# Shaping a minibinder against a YqcC-like protein

The target is a YqcC-like domain-containing protein from Comamonas.

Target sequence: MSDTAHTLRQLLLQLEAEMRTASLWSAVPPSEQAMASTMPFMYDTLHIEEWLQWVFVPRLHALLDADAALPSSCSVQPLAEHEWTHRMPQGQHATVLELLAQIDATLTQSA

Starting binder sequence: SELEKAIEEAEEELREGFEKFAKEVVKKALEDAEEDEDEKEVEERFRELAFKAFHFWIKLNVLIELANQ

Co-folded model of the target and the binder:
């Protein structure tokens, strides 16, 4: 396992843990209709935390499990910050945003 | 040719997908903008944010598709 893959795996595990602490992780999946959206990030039907939990995290784990190529860049933290600043200005999501920034940096550096 | 037509249609679909996404991102940013912020500068900043996120989203989709083959 490469240093990038190992680092990404650890960051994804920490991301789940911190999202659970921040009440951004849910046991209830989005509806099939919401998940069928073709808009980027399912932006019209999902909150960013739902896309992170049900699409982003599982897909990156799947790439790691398959020892497949990883994205050569990532820019998710700014989108999440925009969404949560808008919708949850009092939320305790600073640690989650920091982890997203580290994931962005890790994937962007691996190019 | 059929290949050239298919490529042009895919490019148009991607552009349309990006524009719908960017419009929603910018709309939310303008709703949050303070009164003293220049709307054009806000639009430019958040359109760039949307493009970088979109670019990643495309890469992720392609890599997942390739890994499933």
């Amino acid at each position: 396992m490469s240093d990038t893959a190992h680092t990404l795996r650890q960051l994804l595990l920490q991301l789940e843990a911190e999202m659970r602490t921040a009440s951004l992780w849910s046991a209830v999946p989005p509806s099939e209709q919401a998940m069928a959206s073709t808009m980027p990030f399912m932006y019209d039907t999902l909150h960013i935390e739902e896309w992170l939990q049900w699409v982003f995290v599982p897909r990156l784990h799947a790439l790691l499990d398959a020892d497949a190529a990883l994205p050569s860049s990532c820019s998710v933290q700014p989108l999440a910050e925009h969404e949560w600043t808008h919708r949850m200005p009092q939320g305790q999501h600073a640690t989650v945003l920091e982890l997203l920034a580290q994931i962005d940096a890790t994937l962007t550096q691996s190019a | 040719s059929e290949l050239e037509k298919a490529i042009e249609e895919a490019e148009e679909e991607l552009r349309e997908g990006f524009e719908k996404f960017a419009k929603e991102v910018v709309k939310k940013a303008l709703e949050d903008a303070e009164e003293d912020e220049d709307e054009k500068e806000v639009e430019e900043r958040f359109r760039e944010l949307a493009f970088k996120a979109f670019h990643f989203w495309i890469k992720l989709n392609v890599l997942i598709e390739l890994a499933n083959q």

All structures and outcomes here are computed predictions, not measurements.

## Around the target's Phe41 and Leu63

The first design changes the binder's alanine 53 to methionine and tryptophan 57 to isoleucine. Its predicted affinity comes out far behind that of the parent sequence, meaning the best binder so far.

Ala53, on the binder's second helix, touches only target Phe41, while methionine also reaches Cys74, Ser75, Val76 and Leu79. Ile57 keeps tryptophan's contacts with target Pro40 and Phe41, but binder Phe56 loses target Val76, and binder Leu60 loses target Trp51. Extra bulk at 53 may unseat its neighbours.

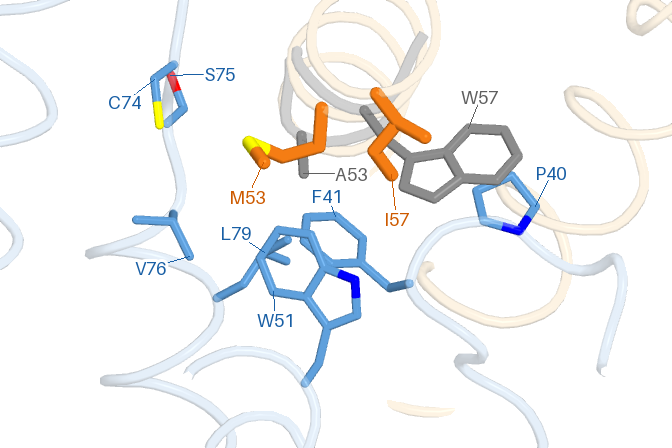
Alanine 53 to methionine and tryptophan 57 to isoleucine, with old side chains gray, new ones orange, and target residues including Phe41 and Val76 blue. In every panel, a dashed line is a polar contact in that particular model; the text follows the consensus of the predictions, so the two can differ.

With alanine 53 to leucine and leucine 63 to valine, the binder is predicted to underperform the parent sequence. Leu53 adds target Leu79, and Val63 keeps the same partners, target Leu63, Ala69, Leu70 and Pro71. However, binder Lys59 loses its hydrogen bond to target Ser73, and binder Leu60 leaves target Arg59, again suggesting a disturbed helix.

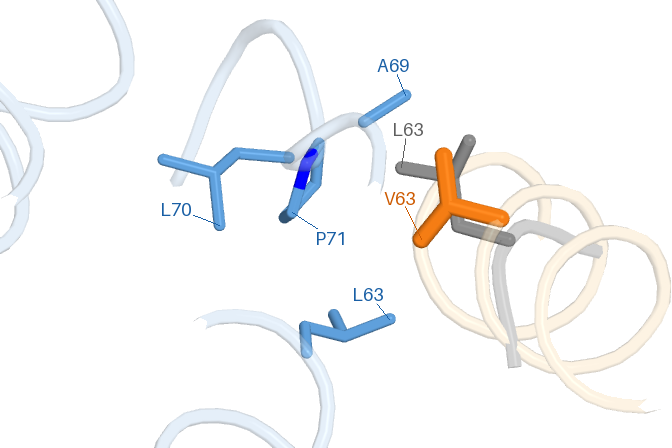
Leucine 63 to valine, beside target Leu63, Ala69, Leu70 and Pro71.

## Along both binder helices

The variant combining lysine 28 to histidine, aspartate 32 to glutamine and phenylalanine 46 to asparagine is a far weaker predicted binder than the parent sequence. The original residues form a salt bridge with target Glu83, hydrogen-bond to target His86 and rest against target His82, respectively. Mostly neutral histidine would replace lysine's charge poorly, but the variant cannot be placed reliably, so its contacts are unknown.

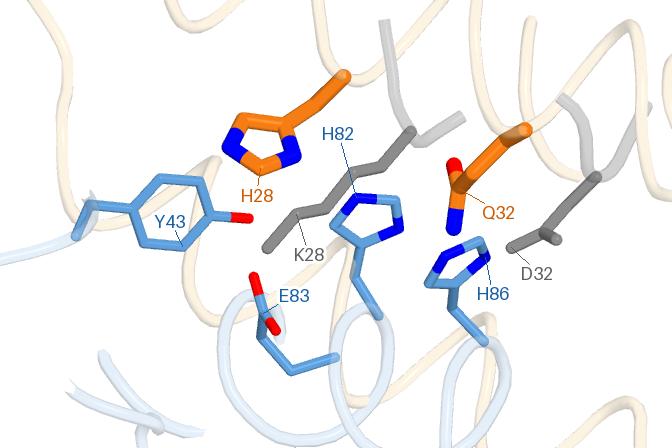
Lysine 28 to histidine and aspartate 32 to glutamine, overlaid on the parent's pose near target Glu83 and His86.

Carrying phenylalanine 21 to valine, lysine 28 to tyrosine and leucine 49 to tyrosine, the binder is expected to attach much less firmly. Phe21, on the first helix, spans target Pro40, Phe41, Tyr43 and Leu79, while binder Leu49 covers target Pro78 and Leu79. No dependable complex emerges. Valine may underfill this hydrophobic patch, and Tyr28 cannot supply a positive charge.

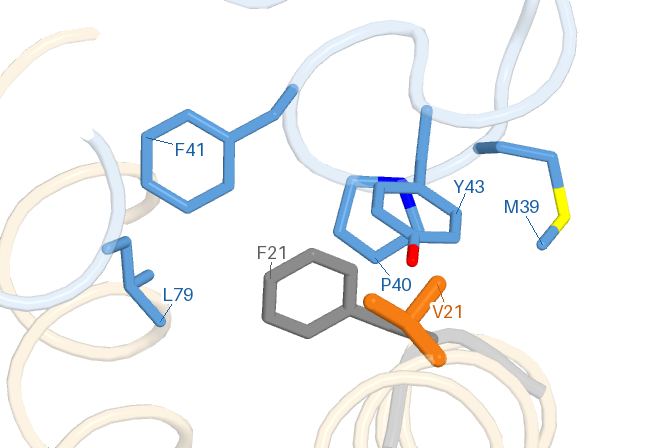
Phenylalanine 21 to valine, with target Pro40, Phe41, Tyr43 and Leu79.

Changing phenylalanine 54 to tyrosine and leucine 63 to glutamine seems inconsequential for predicted binding. Tyr54 still meets target Pro40, and Gln63 retains leucine's partners, suggesting that both sites tolerate polar groups. Binder Lys28 trades its salt bridge for a hydrogen bond to target Tyr43's backbone. The parent sequence stays.

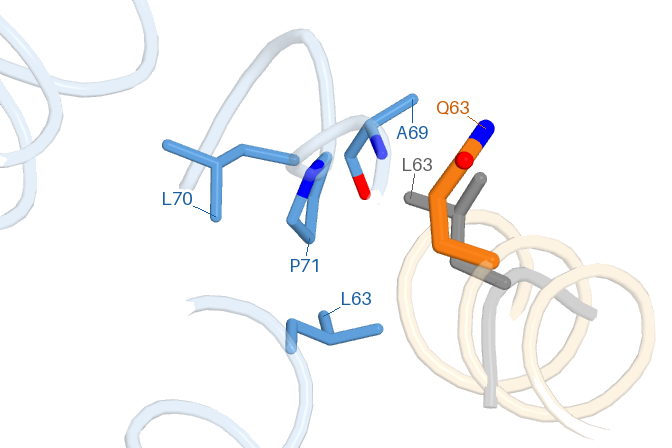
Leucine 63 to glutamine, beside target Leu63, Ala69, Leu70 and Pro71.

Next come aspartate 32 to leucine, lysine 40 to glutamate and tryptophan 57 to tyrosine. Modelled affinity falls far behind the parent sequence's, with no trustworthy placement. Binder Lys40 has no steady target contact to lose. A smaller ring at 57 may cover target Pro40 and Phe41 less well, though the cause remains uncertain.

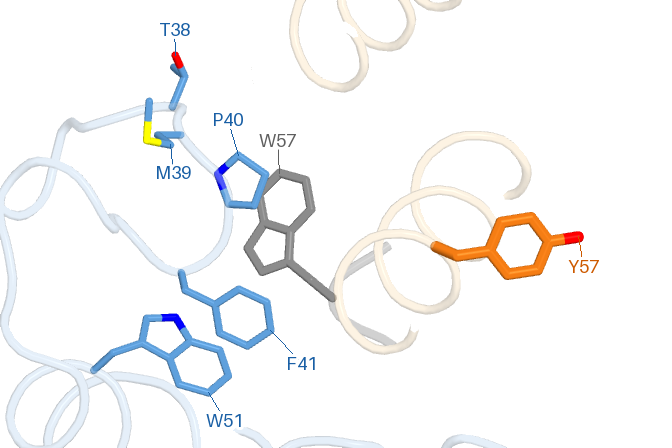
Tryptophan 57 to tyrosine, overlaid on the parent's pose near target Pro40, Phe41 and Trp51.

With aspartate 32 to leucine and glutamate 34 to glycine, the binder underperforms the parent sequence in the prediction. Leu32 still touches target His86 but cannot keep the hydrogen bond. Binder position 34 lies in a loop without steady target contact, where glycine could add costly flexibility. Either change could be responsible.

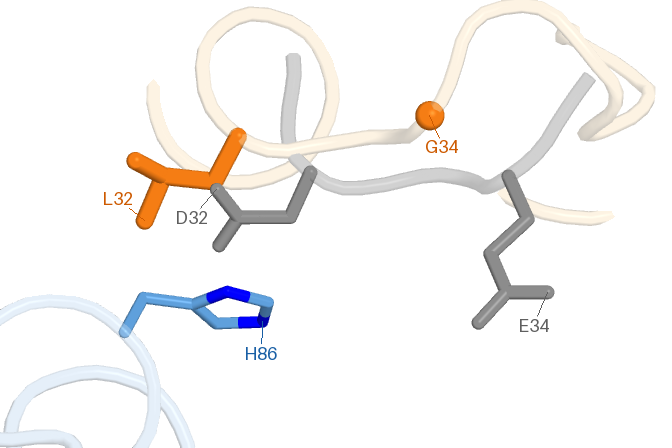
Aspartate 32 to leucine and glutamate 34 to glycine, with target His86.

## From the target's Pro71 loop to Leu79

The variant with lysine 59 to methionine and isoleucine 64 to methionine is a stronger predicted binder than the parent sequence. Both changes carry forward.

Binder Lys59 hydrogen-bonds to target Ser72 and Ser73, whereas methionine lies against both and reaches Pro71. Met64 keeps isoleucine's partners, target Arg59 and Leu63. Elsewhere, binder Trp57 gains target Trp51, and binder Glu31 gains target His86. Flexible, nonpolar methionine may mould to these surfaces without the cost of burying a charge, although neither change can take sole credit.

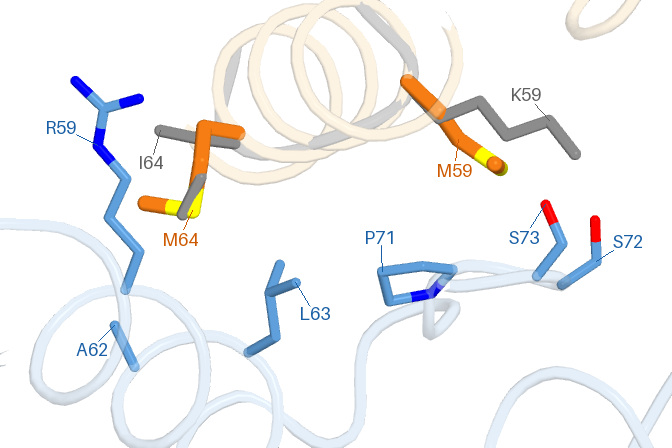
Lysine 59 to methionine and isoleucine 64 to methionine, with target Arg59, Leu63, Pro71, Ser72 and Ser73.

Carrying lysine 52 to asparagine and alanine 53 to methionine, the binder is expected to hold much less firmly than the new parent sequence. Position 52 only grazes target Ser75 either way, and Met53 meets target Phe41 and Leu79, as alanine now does. Binder Phe21 loses target Leu79, binder Val25 loses its backbone hydrogen bond to target His82, and binder Lys28 loses its salt bridge. Crowding at 53 could be displacing the first helix.

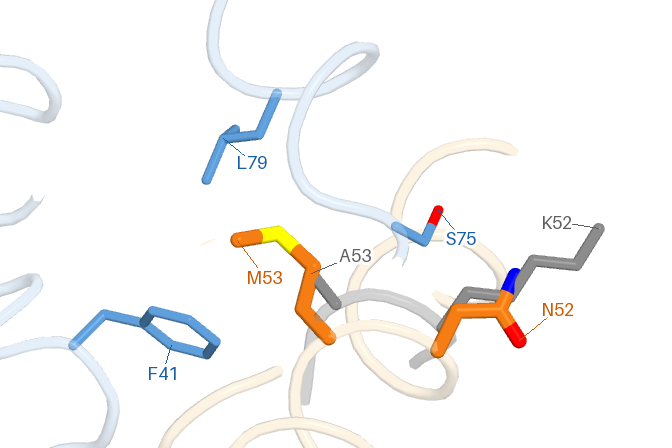
Lysine 52 to asparagine and alanine 53 to methionine, with target Phe41, Ser75 and Leu79.

Changing phenylalanine 21 to leucine and phenylalanine 46 to threonine seems strongly unfavorable to predicted binding. No convincing arrangement emerges. Leucine preserves hydrophobicity at 21 but lacks the broad, flat ring that may suit target Pro40, Phe41 and Tyr43. The change at 46 could also contribute.

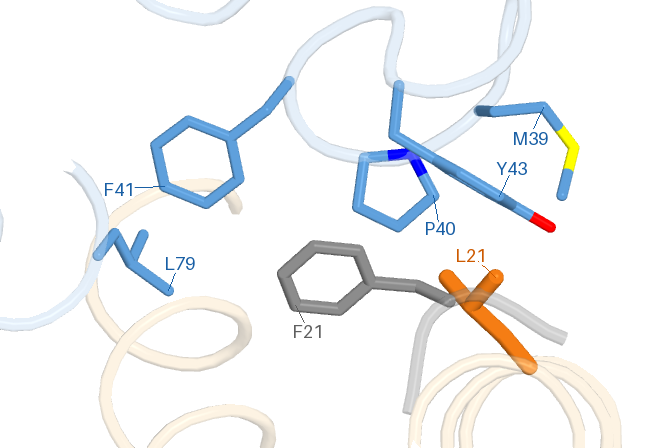
Phenylalanine 21 to leucine, with target Pro40, Phe41, Tyr43 and Leu79.

For phenylalanine 21 to isoleucine, glutamate 31 to threonine and methionine 64 back to isoleucine, computed affinity comes out far behind the parent sequence's. Ile21 gains target Met39 but gives up Phe41 and Leu79, supporting the idea that the ring's reach matters. Thr31 loses target His86, while position 64 keeps its partners.

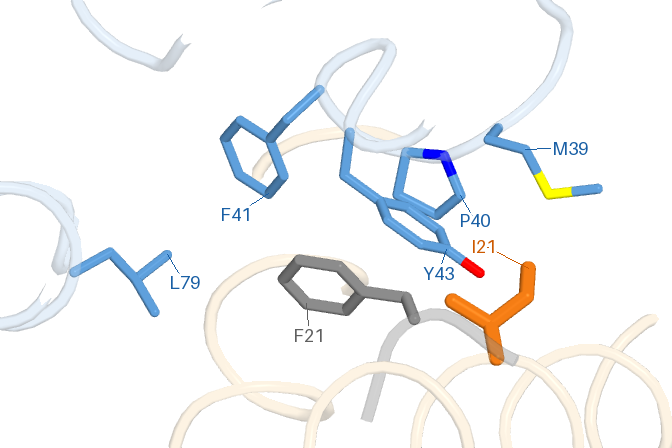
Phenylalanine 21 to isoleucine, with target Met39, Pro40, Phe41, Tyr43 and Leu79.

With aspartate 32 to phenylalanine, alanine 53 to threonine and methionine 64 to glutamine, the binder is predicted to underperform the parent sequence by a wide margin. Phe32 touches target His86 without a hydrogen bond, Thr53 adds target Ser75, and Gln64 only brushes target Arg59, Ala62 and Leu63. Branched, polar threonine may fit poorly beside target Phe41 and Leu79.

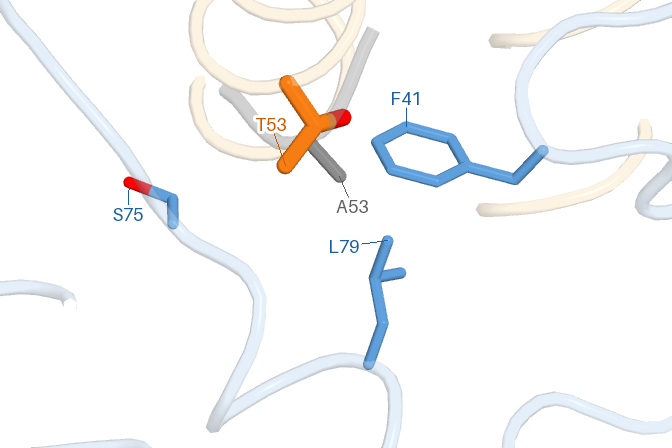
Alanine 53 to threonine, with target Phe41, Ser75 and Leu79.

## Around the target's Tyr43, His82 and His86

The variant pairing glutamate 24 to aspartate with alanine 53 to leucine is a far weaker predicted binder than the parent sequence. Asp24 adds a hydrogen bond to target Tyr43, and Leu53 adds target Val76. Yet binder Phe21 again loses target Leu79, and binder Val25 its backbone bond to target His82. New contacts apparently fail to repay the disruption.

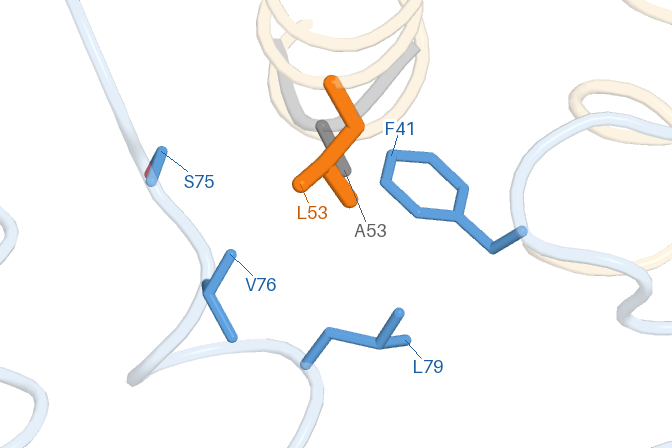
Alanine 53 to leucine, with target Phe41, Ser75, Val76 and Leu79.

Carrying glutamate 24 to aspartate, aspartate 32 to leucine and phenylalanine 46 to histidine, the binder is expected to attach more firmly. All three changes join the parent sequence.

Leu32 lies against target Thr85 as well as His86, while binder Glu31 takes over hydrogen bonding to that histidine. This compensation may explain why leucine fares better here than earlier. Binder Lys20 also gains a backbone hydrogen bond with target Tyr43. The other changes show no obvious local benefit: Asp24 keeps target Tyr43 but sits near like-charged Glu83, and His46 merely skims target His82.

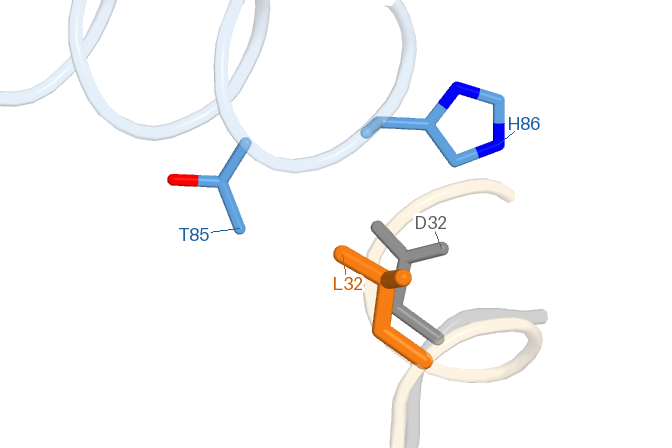
Aspartate 32 to leucine, with target Thr85 and His86.

## Beside the target's Cys74 and Val76

Changing alanine 29 to serine, phenylalanine 56 to leucine and methionine 64 to leucine seems highly unfavorable to modelled binding. In the parent sequence, Ala29 hardly reaches target His82, and Met64 meets target Arg59 and Leu63. Binder Phe56 nestles against target Phe56, Pro71, Cys74 and Val76. Leucine may underfill that site, but there is no reliable complex to inspect.

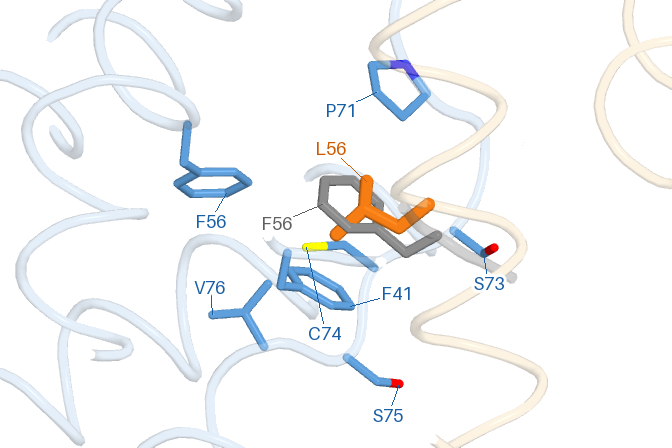
Phenylalanine 56 to leucine, with target Phe56, Pro71, Cys74 and Val76.

With leucine 49 to alanine, phenylalanine 54 to tryptophan and phenylalanine 56 to tyrosine, predicted affinity lands far behind the parent sequence's. Placement is again uncertain. Ala49 may leave target Pro78 and Leu79 uncovered, Trp54 may crowd target Pro40, and Tyr56 may bury an unpaired hydroxyl.

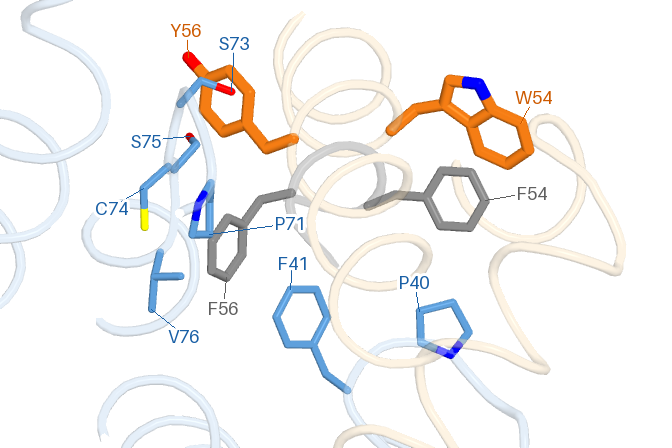
Phenylalanine 56 to tyrosine and phenylalanine 54 to tryptophan, overlaid on the parent's pose near target Pro40, Pro71 and Val76.

## What this target wants

The best design carries Asp24, Leu32, His46, Met59 and Met64. It is predicted to bind far better than the start, with a confidently modelled interface.

Final binder sequence: SELEKAIEEAEEELREGFEKFAKDVVKKALELAEEDEDEKEVEERHRELAFKAFHFWIMLNVLMELANQ

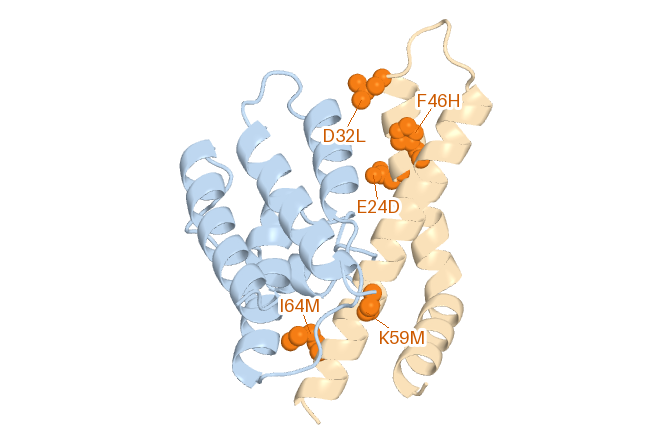
The final complex, with the target pale blue, the binder pale orange and side chains that differ from the start as orange spheres.

Every design combines changes, so individual preferences are inferences. The predictions favor a hydrophobic binder face: Phe21 and Trp57 over the target's Pro40–Phe41 loop, Phe56 beside target Pro71 and Val76, and Leu49 against target Pro78 and Leu79. Among these, they favor a small alanine at 53.

Toward the edges, they favor methionines at binder positions 59 and 64, lysine at 28 near target Glu83, and Leu32 accompanied by Asp24 and His46, with Glu31 bonding to target His86. Binder positions 54 and 63 appear to accept some polarity. They argue against replacing the rings at 21, 56 or 57, or enlarging position 53, where bigger side chains repeatedly coincide with lost contacts elsewhere.